# Fitting a nanobody to a bacterial transcriptional regulator

A phenylalanine projecting from a helix marked the centre of the site on this bacterial transcriptional regulator. Leucines flanked it, and charged and polar residues lined the rim.

Target: MSEKPIPKPTDSELEILQVLWQHGPSTVRFVNDQLSQKREVGYTTTLKILQLMLDKVLVLREDDSKTHVYRAAVREEETQGLLLDRFVDAAFGGSAMKLVMQALGTRSTSSDELAQIRGLLNEIEQQRRSTSNDSSDEPA

Starting nanobody: QVQLQESGGGLVQAGGSLRLSCAASGSISPFYINGWYRQAPGKQREFVAISILSLTLYAGSVKGRFTISRDNAKNTVYLQMNSLEPEDTAVYYCNVFTSGELYWGQGTQVTVSA

This is the structural model for those sequences.
């Protein structure tokens, strides 16, 4: 049952998710090493964020007897859709039609570009439907 | 709070290129959602390019000519504009969505002469 809205990641959580999407399941040390390539961040801070993400089910922890390994619990496409939806609200006043019309324009649009746009709209629709039906009855 | 400053605008002949920069300053977290927009005199602002994580999306009128990119180490967003046309003349704005807020730059003028 994956129709629940995904939790909205903070910027720090997105940073970690990108490491996990790119590199796969990772230890706290590895994640911290990746983040430290771009800015100064401590191991303990990275651990605390991962624990919060675990509580929010943005990541899952594999039950390893020796070392905890974290993996993303959300897909990059789902997260892109959520972020796009929020961005459309902020930048386009909630008008996804404005974005679509400008992206399609009057010039040729390739089949790949059309598919990409369609995919993004489907993710937005799915996110909005999940939000609207978050307490709706589901068939047993 | 975040301040954005665009640079790199100016006058260029048709067919030419410009690279716009948008430097973010202030209390900056890493950001992964940003865009470029433009507004010509008497027209509404229109989107030019957006970047959301690894995804980029372009307005149809600029596809193949413009490229958005981001350098998080420098907190800077770029727009490489090639094969410029007089119709690209506008004030160009960047924005960044971070920490639940949308921040806008003040704009930089791009003028493409025939």
């Amino acid at each position: 049952m994956s129709e629940k809205p995904i939790p909205k990641p903070t910027d720090s959580e997105l940073e970690i998710l990108q490491v996990l999407w790119q590199h796969g399941p990772s230890t706290v040390r590895f994640v911290n090493d990746q983040l430290s390539q771009k800015r100064e961040v401590g191991y303990t801070t990275t651990l605390k964020i991962l624990q919060l993400m675990l509580d929010k089910v943005l990541v899952l922890r594999e039950d390893d007897s020796k070392t905890h390994v974290y993996r993303a619990a959300v897909r990059e496409e789902e997260t892109q859709g959520l972020l796009l939806d929020r961005f459309v609200d902020a930048a386009f006043g909630g008008s996804a039609m404005k974005l679509v019309m400008q992206a399609l324009g009057t010039r040729s649009t390739s089949s790949d570009e059309l598919a990409q746009i369609r995919g993004l709209l489907n993710e937005i629709e799915q996110q909005r439907r999940s939000t609207s039906n978050d307490s709706s009855d589901e068939p047993a | 709070q975040v301040q954005l400053q665009e640079s790199g605008g100016g006058l260029v002949q048709a067919g030419g290129s410009l690279r716009l920069s948008c430097a973010a300053s202030g209390s900056i977290s890493p950001f992964y959602i940003n865009g470029w927009y433009r507004q010509a005199p008497g027209k509404q602002r229109e989107f030019v390019a957006i970047s959301i994580l690894s995804l980029t999306l372009y307005a149809g009128s600029v596809k193949g000519r413009f490229t958005i990119s981001r350098d998080n180490a420098k907190n800077t967003v770029y727009l490489q504009m090639n094969s410029l046309e007089p119709e690209d003349t506008a004030v160009y704005y960047c924005n960044v969505f971070t920490s639940g807020e949308l921040y806008w730059g003040q704009g930089t003028q791009v003028t493409v002469s025939a």

Structures and outcomes alike were computed, with the modelled interface as the basis for judgement, and nothing was measured. Each variant was built from and compared with the incumbent, the best design so far. Swaps always refer to the nanobody, and numbering is sequential along each chain, not by an antibody scheme.

## Variant 1

S29T and I33V altered CDR1, where S29 had rested on target D11 and I33 on target L83 and F87. The pair was predicted to strengthen binding, and the variant became the incumbent.

V33 kept both hydrophobic partners, while T29 only grazed the rim. Nanobody Y32 gained target L14, but S99 lost a backbone hydrogen bond to target D11. These small shifts did not clearly explain the gain.

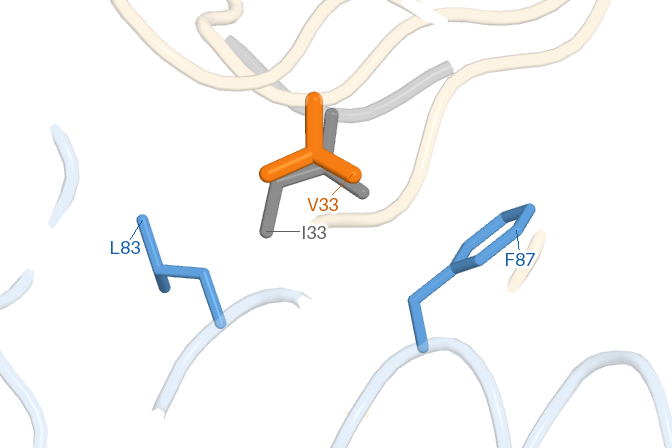
I33V beside target L83 and F87, with the old side chain gray, the new one orange and target residues blue. Only one of the repeated predictions is pictured each time, with dashes for its possible hydrogen bonds; some don't hold up in repeat predictions, and the text doesn't count them.

## Variant 2

T29I changed that grazing residue. In CDR2, L53G removed a leucine nestled among target L14, Q18, W21, T79, Q80 and L83, and L57T replaced one touching target L120.

Binding was predicted to weaken sharply, and the variant could not be placed reliably. Glycine probably left the leucine's pocket empty.

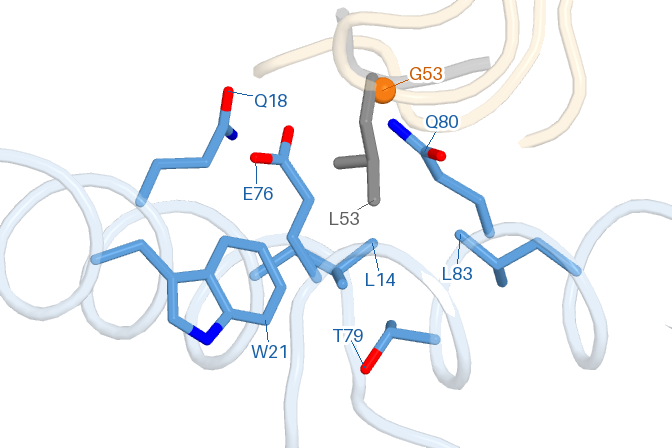
L53G overlaid on the incumbent's pose, near target Q18, W21 and L83.

## Variant 3

F31Y, Y32A and F97R changed three aromatics. F31 had skimmed target D11, Y32 had covered target L14, E15 and Q18, and F97 in CDR3 had met target R86, F87 and A90.

The swaps were predicted to weaken binding greatly, leaving its geometry uncertain. Alanine offered little surface, and arginine may have been repelled by target R86.

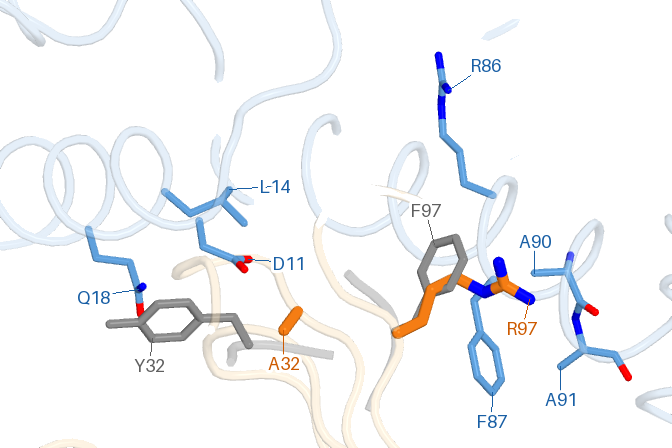
F97R and Y32A overlaid on the incumbent's pose, near target L14, R86 and F87.

## Variant 4

I28D and S99H altered residues lightly touching target R39 and K8, respectively, while L53Q replaced the pocket leucine.

Predicted binding was much weaker, with no dependable arrangement. Burying a polar amide beside target W21 and L83 was a plausible cost.

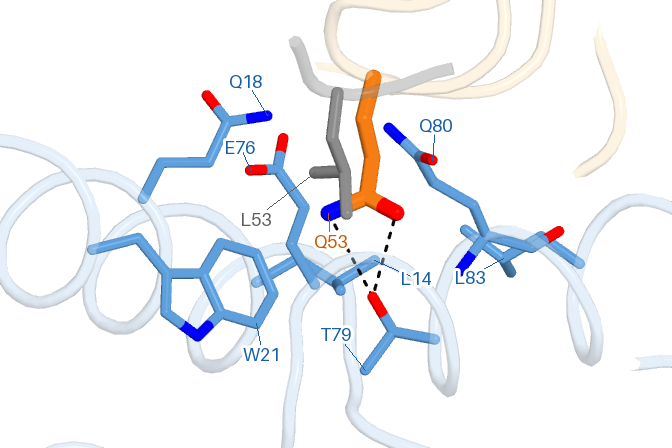
L53Q among target Q18, W21, T79 and L83.

## Variant 5

T29H enlarged a rim residue. S54V and T98H removed hydroxyls, S54 having hydrogen-bonded to target E76 and Q80, and T98 to target D11.

The combination was predicted to weaken binding severely, and its placement was unclear. Valine's inability to replace the serine's hydrogen bonds may have contributed.

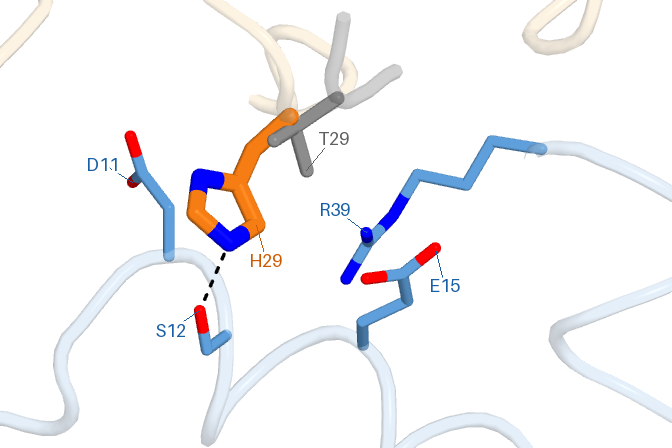
T29H near target D11, S12, E15 and R39.

## Variant 6

S54L and T98V made the same two hydrogen-bonding positions nonpolar, and S99Y added a ring near target K8.

Modelled binding weakened greatly, without a trustworthy complex. The loss of the hydroxyl at 54 was again a suspect, though not isolated.

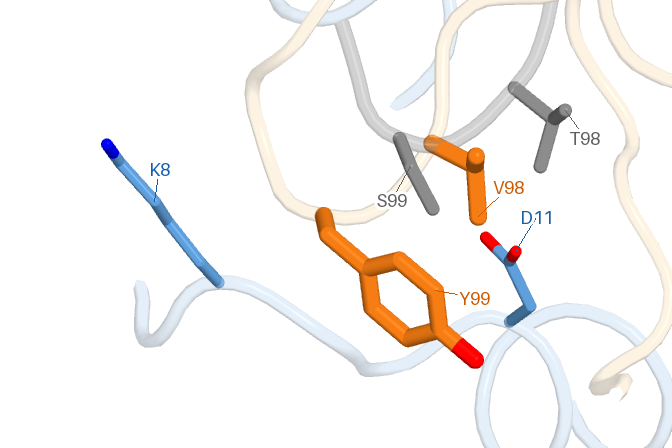
S99Y and T98V near target K8 and D11.

## Variant 7

P30S replaced a proline brushing target D11, E15 and R39, and I50W enlarged a CDR2 residue resting on target F87.

Together they were predicted to weaken binding markedly, and no convincing fit emerged. Serine may have loosened CDR1, or tryptophan may have been hard to accommodate in this background.

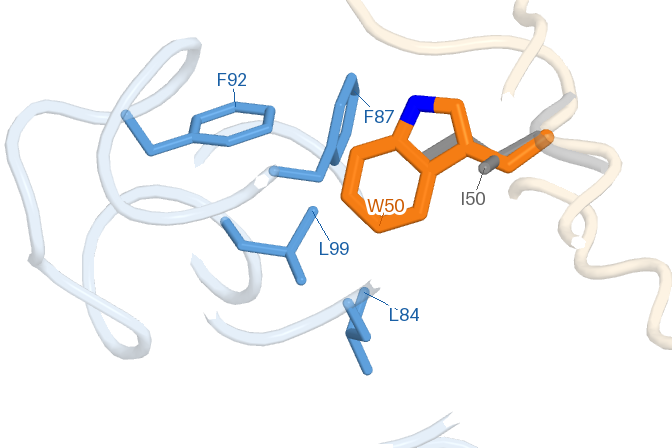
I50W overlaid on the incumbent's pose, near target L84, F87, F92 and L99.

## Variant 8

T29L and F31K altered two residues in light contact with target D11, while T98S trimmed its hydrogen-bond partner.

Predicted binding fell steeply, and the orientation was unresolved. The sparse contacts offered little explanation, though F31 may have supported the loop's shape.

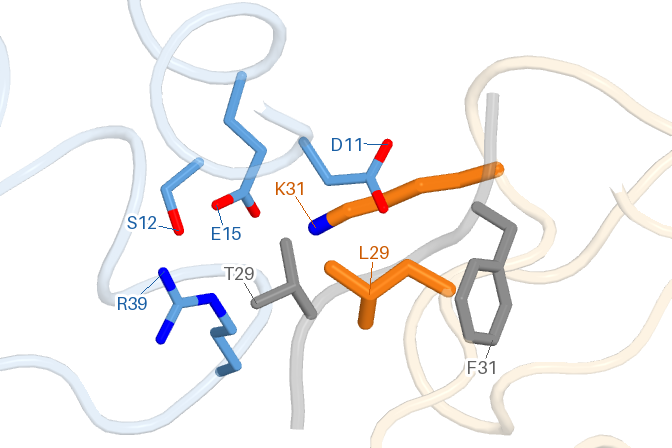
T29L and F31K overlaid on the incumbent's pose, near target D11, E15 and R39.

## Variant 9

I52T changed a residue lying on target L83 and L84, and F97N replaced the ring beside target F87.

The pair was predicted to weaken binding drastically, with no reliable placement. Both smaller, polar side chains probably covered the hydrophobic helix face poorly.

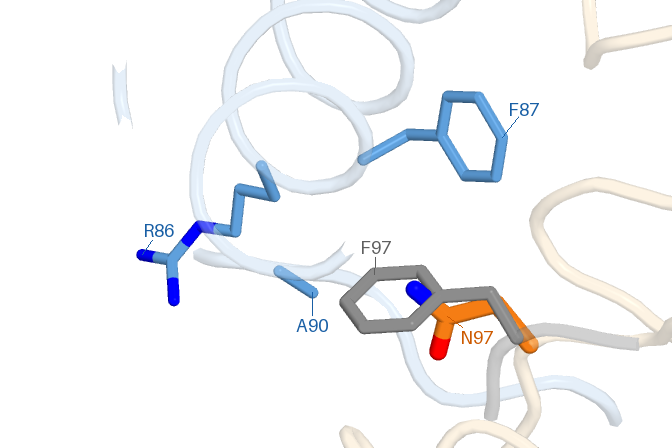
F97N overlaid on the incumbent's pose, near target R86, F87 and A90.

## Variant 10

F31Y added a hydroxyl near target D11, I50V shortened a partner of target F87, and S54L replaced the serine bonded to target E76 and Q80.

Computed binding was far weaker and the fit doubtful. Lost hydrogen bonds and thinner packing could both have contributed.

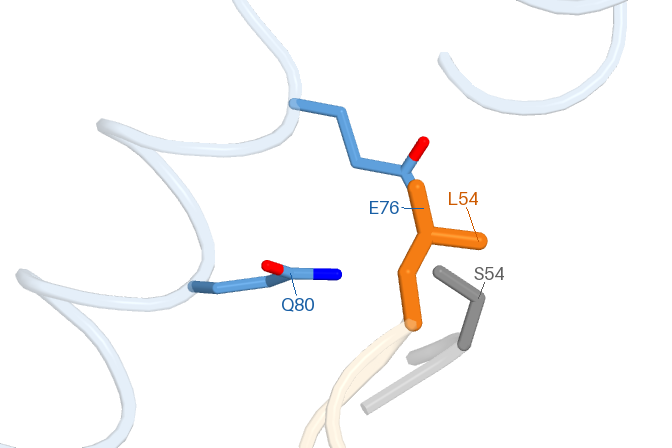
S54L overlaid on the incumbent's pose, near target E76 and Q80.

## Variant 11

T29V altered the rim threonine, L57I changed the leucine touching target L120, and G100Y added a side chain where CDR3 had scarcely reached target K8. The swaps were predicted to strengthen binding, making this the new incumbent.

Y100 lay against target K8, P9, L83 and R86 and hydrogen-bonded to the P9 backbone. V29 settled on target D11 and P30 on target E15, while I57 merely brushed the surface. Tyrosine, offering both a broad ring and a hydroxyl, was the likeliest contributor, although it was not tested alone.

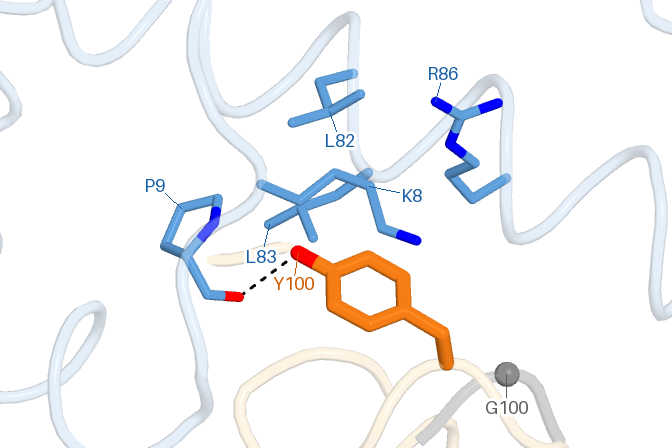
G100Y among target K8, P9, L83 and R86.

## Variant 12

V29I, Y32H and S54T changed residues touching target D11, the L14/E15/Q18 patch and the E76/Q80 pair, respectively. Predicted binding was essentially unchanged, so the incumbent stayed.

H32 hydrogen-bonded to target Q18 and the D11 backbone, and T54 preserved both of serine's bonds. I29 made no lasting contact, perhaps offsetting any benefit from histidine.

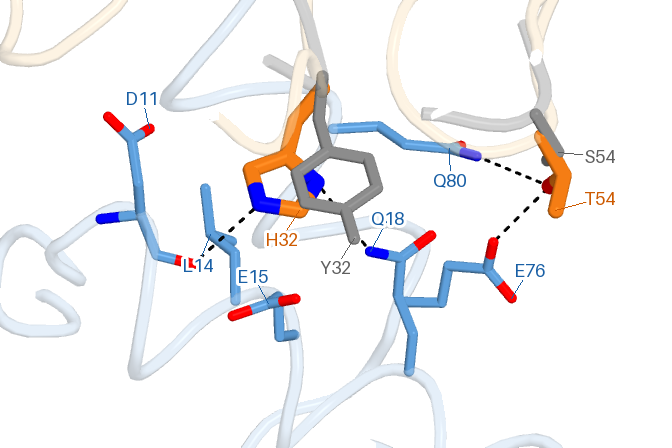
Y32H and S54T near target D11, Q18, E76 and Q80.

## Variant 13

Y32K replaced the ring over target L14, E15 and Q18. I50P replaced a partner of target F87 and F92, and Y58E altered a residue skimming target A103.

The trio was predicted to weaken binding greatly, without a credible arrangement. Lysine lacked a flat packing face, and proline may have distorted the strand entering CDR2.

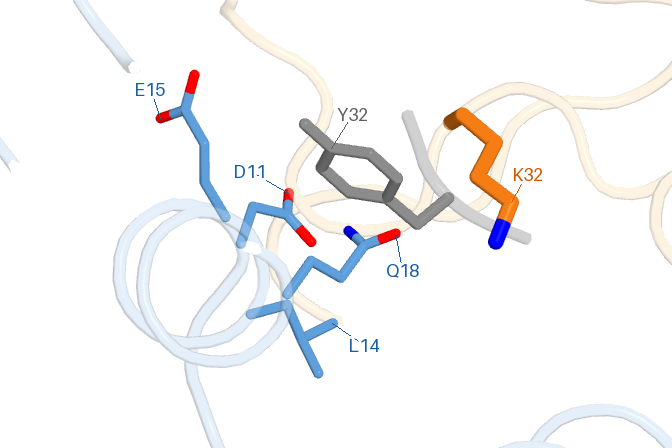
Y32K overlaid on the incumbent's pose, near target L14, E15 and Q18.

## Variant 14

Y32H, I50W and T98V revisited residues that touched the target's L14/E15/Q18 patch, F87/F92 pair and D11, respectively. In combination they were predicted to strengthen binding, and all were carried forward.

H32 again bonded to target Q18 and the D11 backbone, perhaps compensating for the hydrogen bond V98 could not make. W50 spread across target L84, F87 and V88. Nanobody N95 gained target F87, while framework F47 lost target F92, L99 and Q102. Since I50W and T98V had each appeared in much poorer variants, their companions or the background probably mattered.

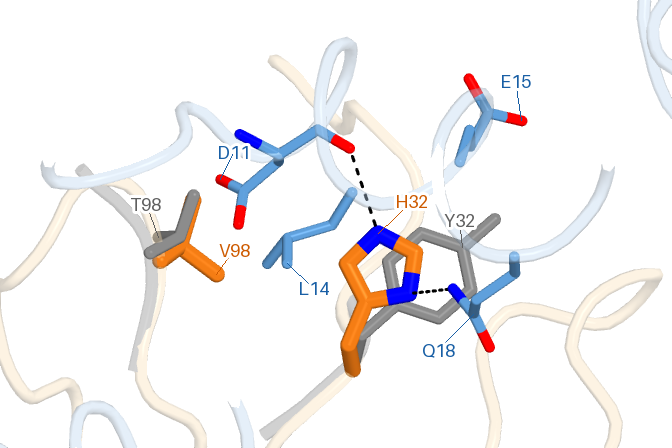
Y32H and T98V near target D11, L14, E15 and Q18.

## Variant 15

Y58D introduced charge near target A103, F97Y added a hydroxyl beside target R86 and F87, and Y100F removed the one bonded to the target's P9 backbone.

Binding was predicted to weaken substantially, with placement uncertain. Losing that bond, or crowding the helix at position 97, may have been responsible.

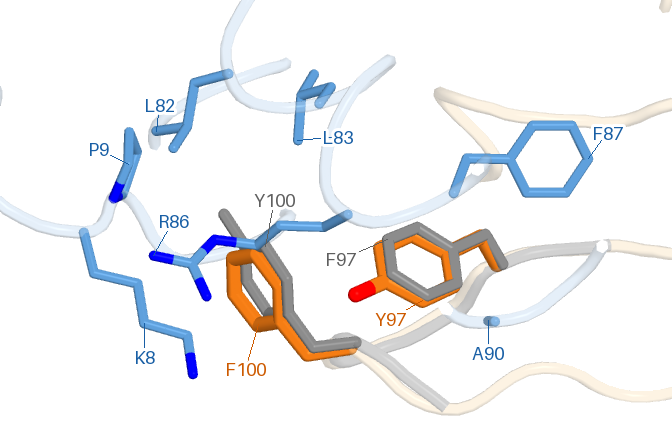
Y100F and F97Y near target P9, R86 and F87.

## Variant 16

P30R replaced the proline against target E15 and R39, L53N changed the pocket leucine, and V98H enlarged a residue grazing target D11.

Predicted binding dropped sharply, and no dependable complex formed. Asparagine probably suited the pocket poorly, while arginine risked repulsion from target R39.

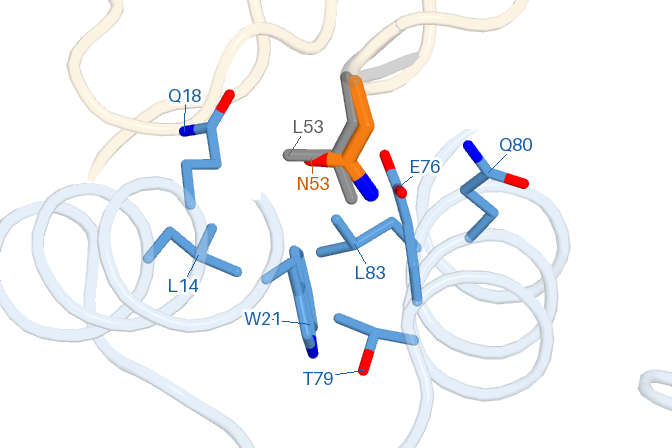
L53N overlaid on the incumbent's pose, near target Q18, W21 and L83.

## Variant 17

P30R and L53H altered the same proline and leucine, alongside A59M at a faint contact with target A103.

These swaps were predicted to weaken binding severely, leaving the fit unresolved. Histidine's polar ring was probably a poor substitute for leucine, though P30R could also have been responsible.

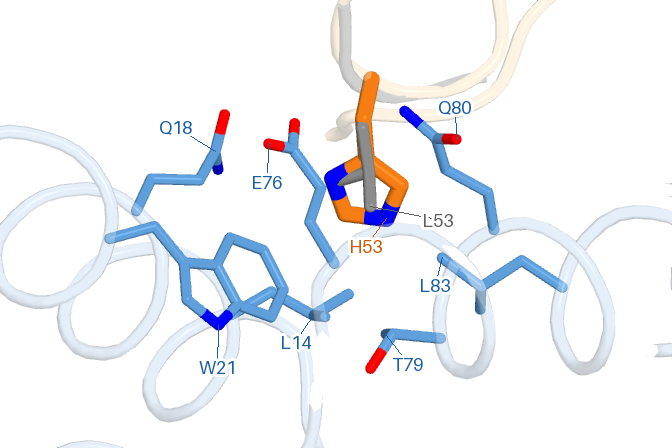
L53H overlaid on the incumbent's pose, near target Q18, W21 and L83.

## What the target wants

Variant 14 was the best overall, carrying S29V, Y32H, I33V, I50W, L57I, T98V and G100Y. Its predicted binding was far stronger than the starting design's, with moderate confidence in the modelled interface.

Final nanobody: QVQLQESGGGLVQAGGSLRLSCAASGSIVPFHVNGWYRQAPGKQREFVAWSILSLTIYAGSVKGRFTISRDNAKNTVYLQMNSLEPEDTAVYYCNVFVSYELYWGQGTQVTVSA

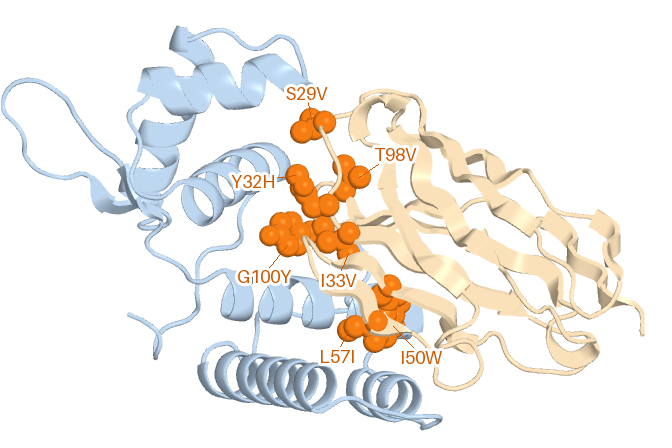
The final complex, with the target pale blue, the nanobody pale orange and side chains differing from the start as orange spheres.

The predictions favored hydrophobic cover over target L83, L84 and F87, supplied by nanobody V33, W50, I52, F97 and L102, with L53 filling the pocket beside target W21. At the rim they favored well-placed hydrogen bonds: a small hydroxyl residue at 54 for target E76 and Q80, a ring such as histidine at 32 near target D11 and Q18, and tyrosine at 100 for the target's P9 backbone.

They disfavored variants that put glycine or polar residues at 53, or replaced F97, P30, F31 or the hydroxyl at 54. Because every swap had companions, these remained cautions about combinations rather than verdicts on single residues.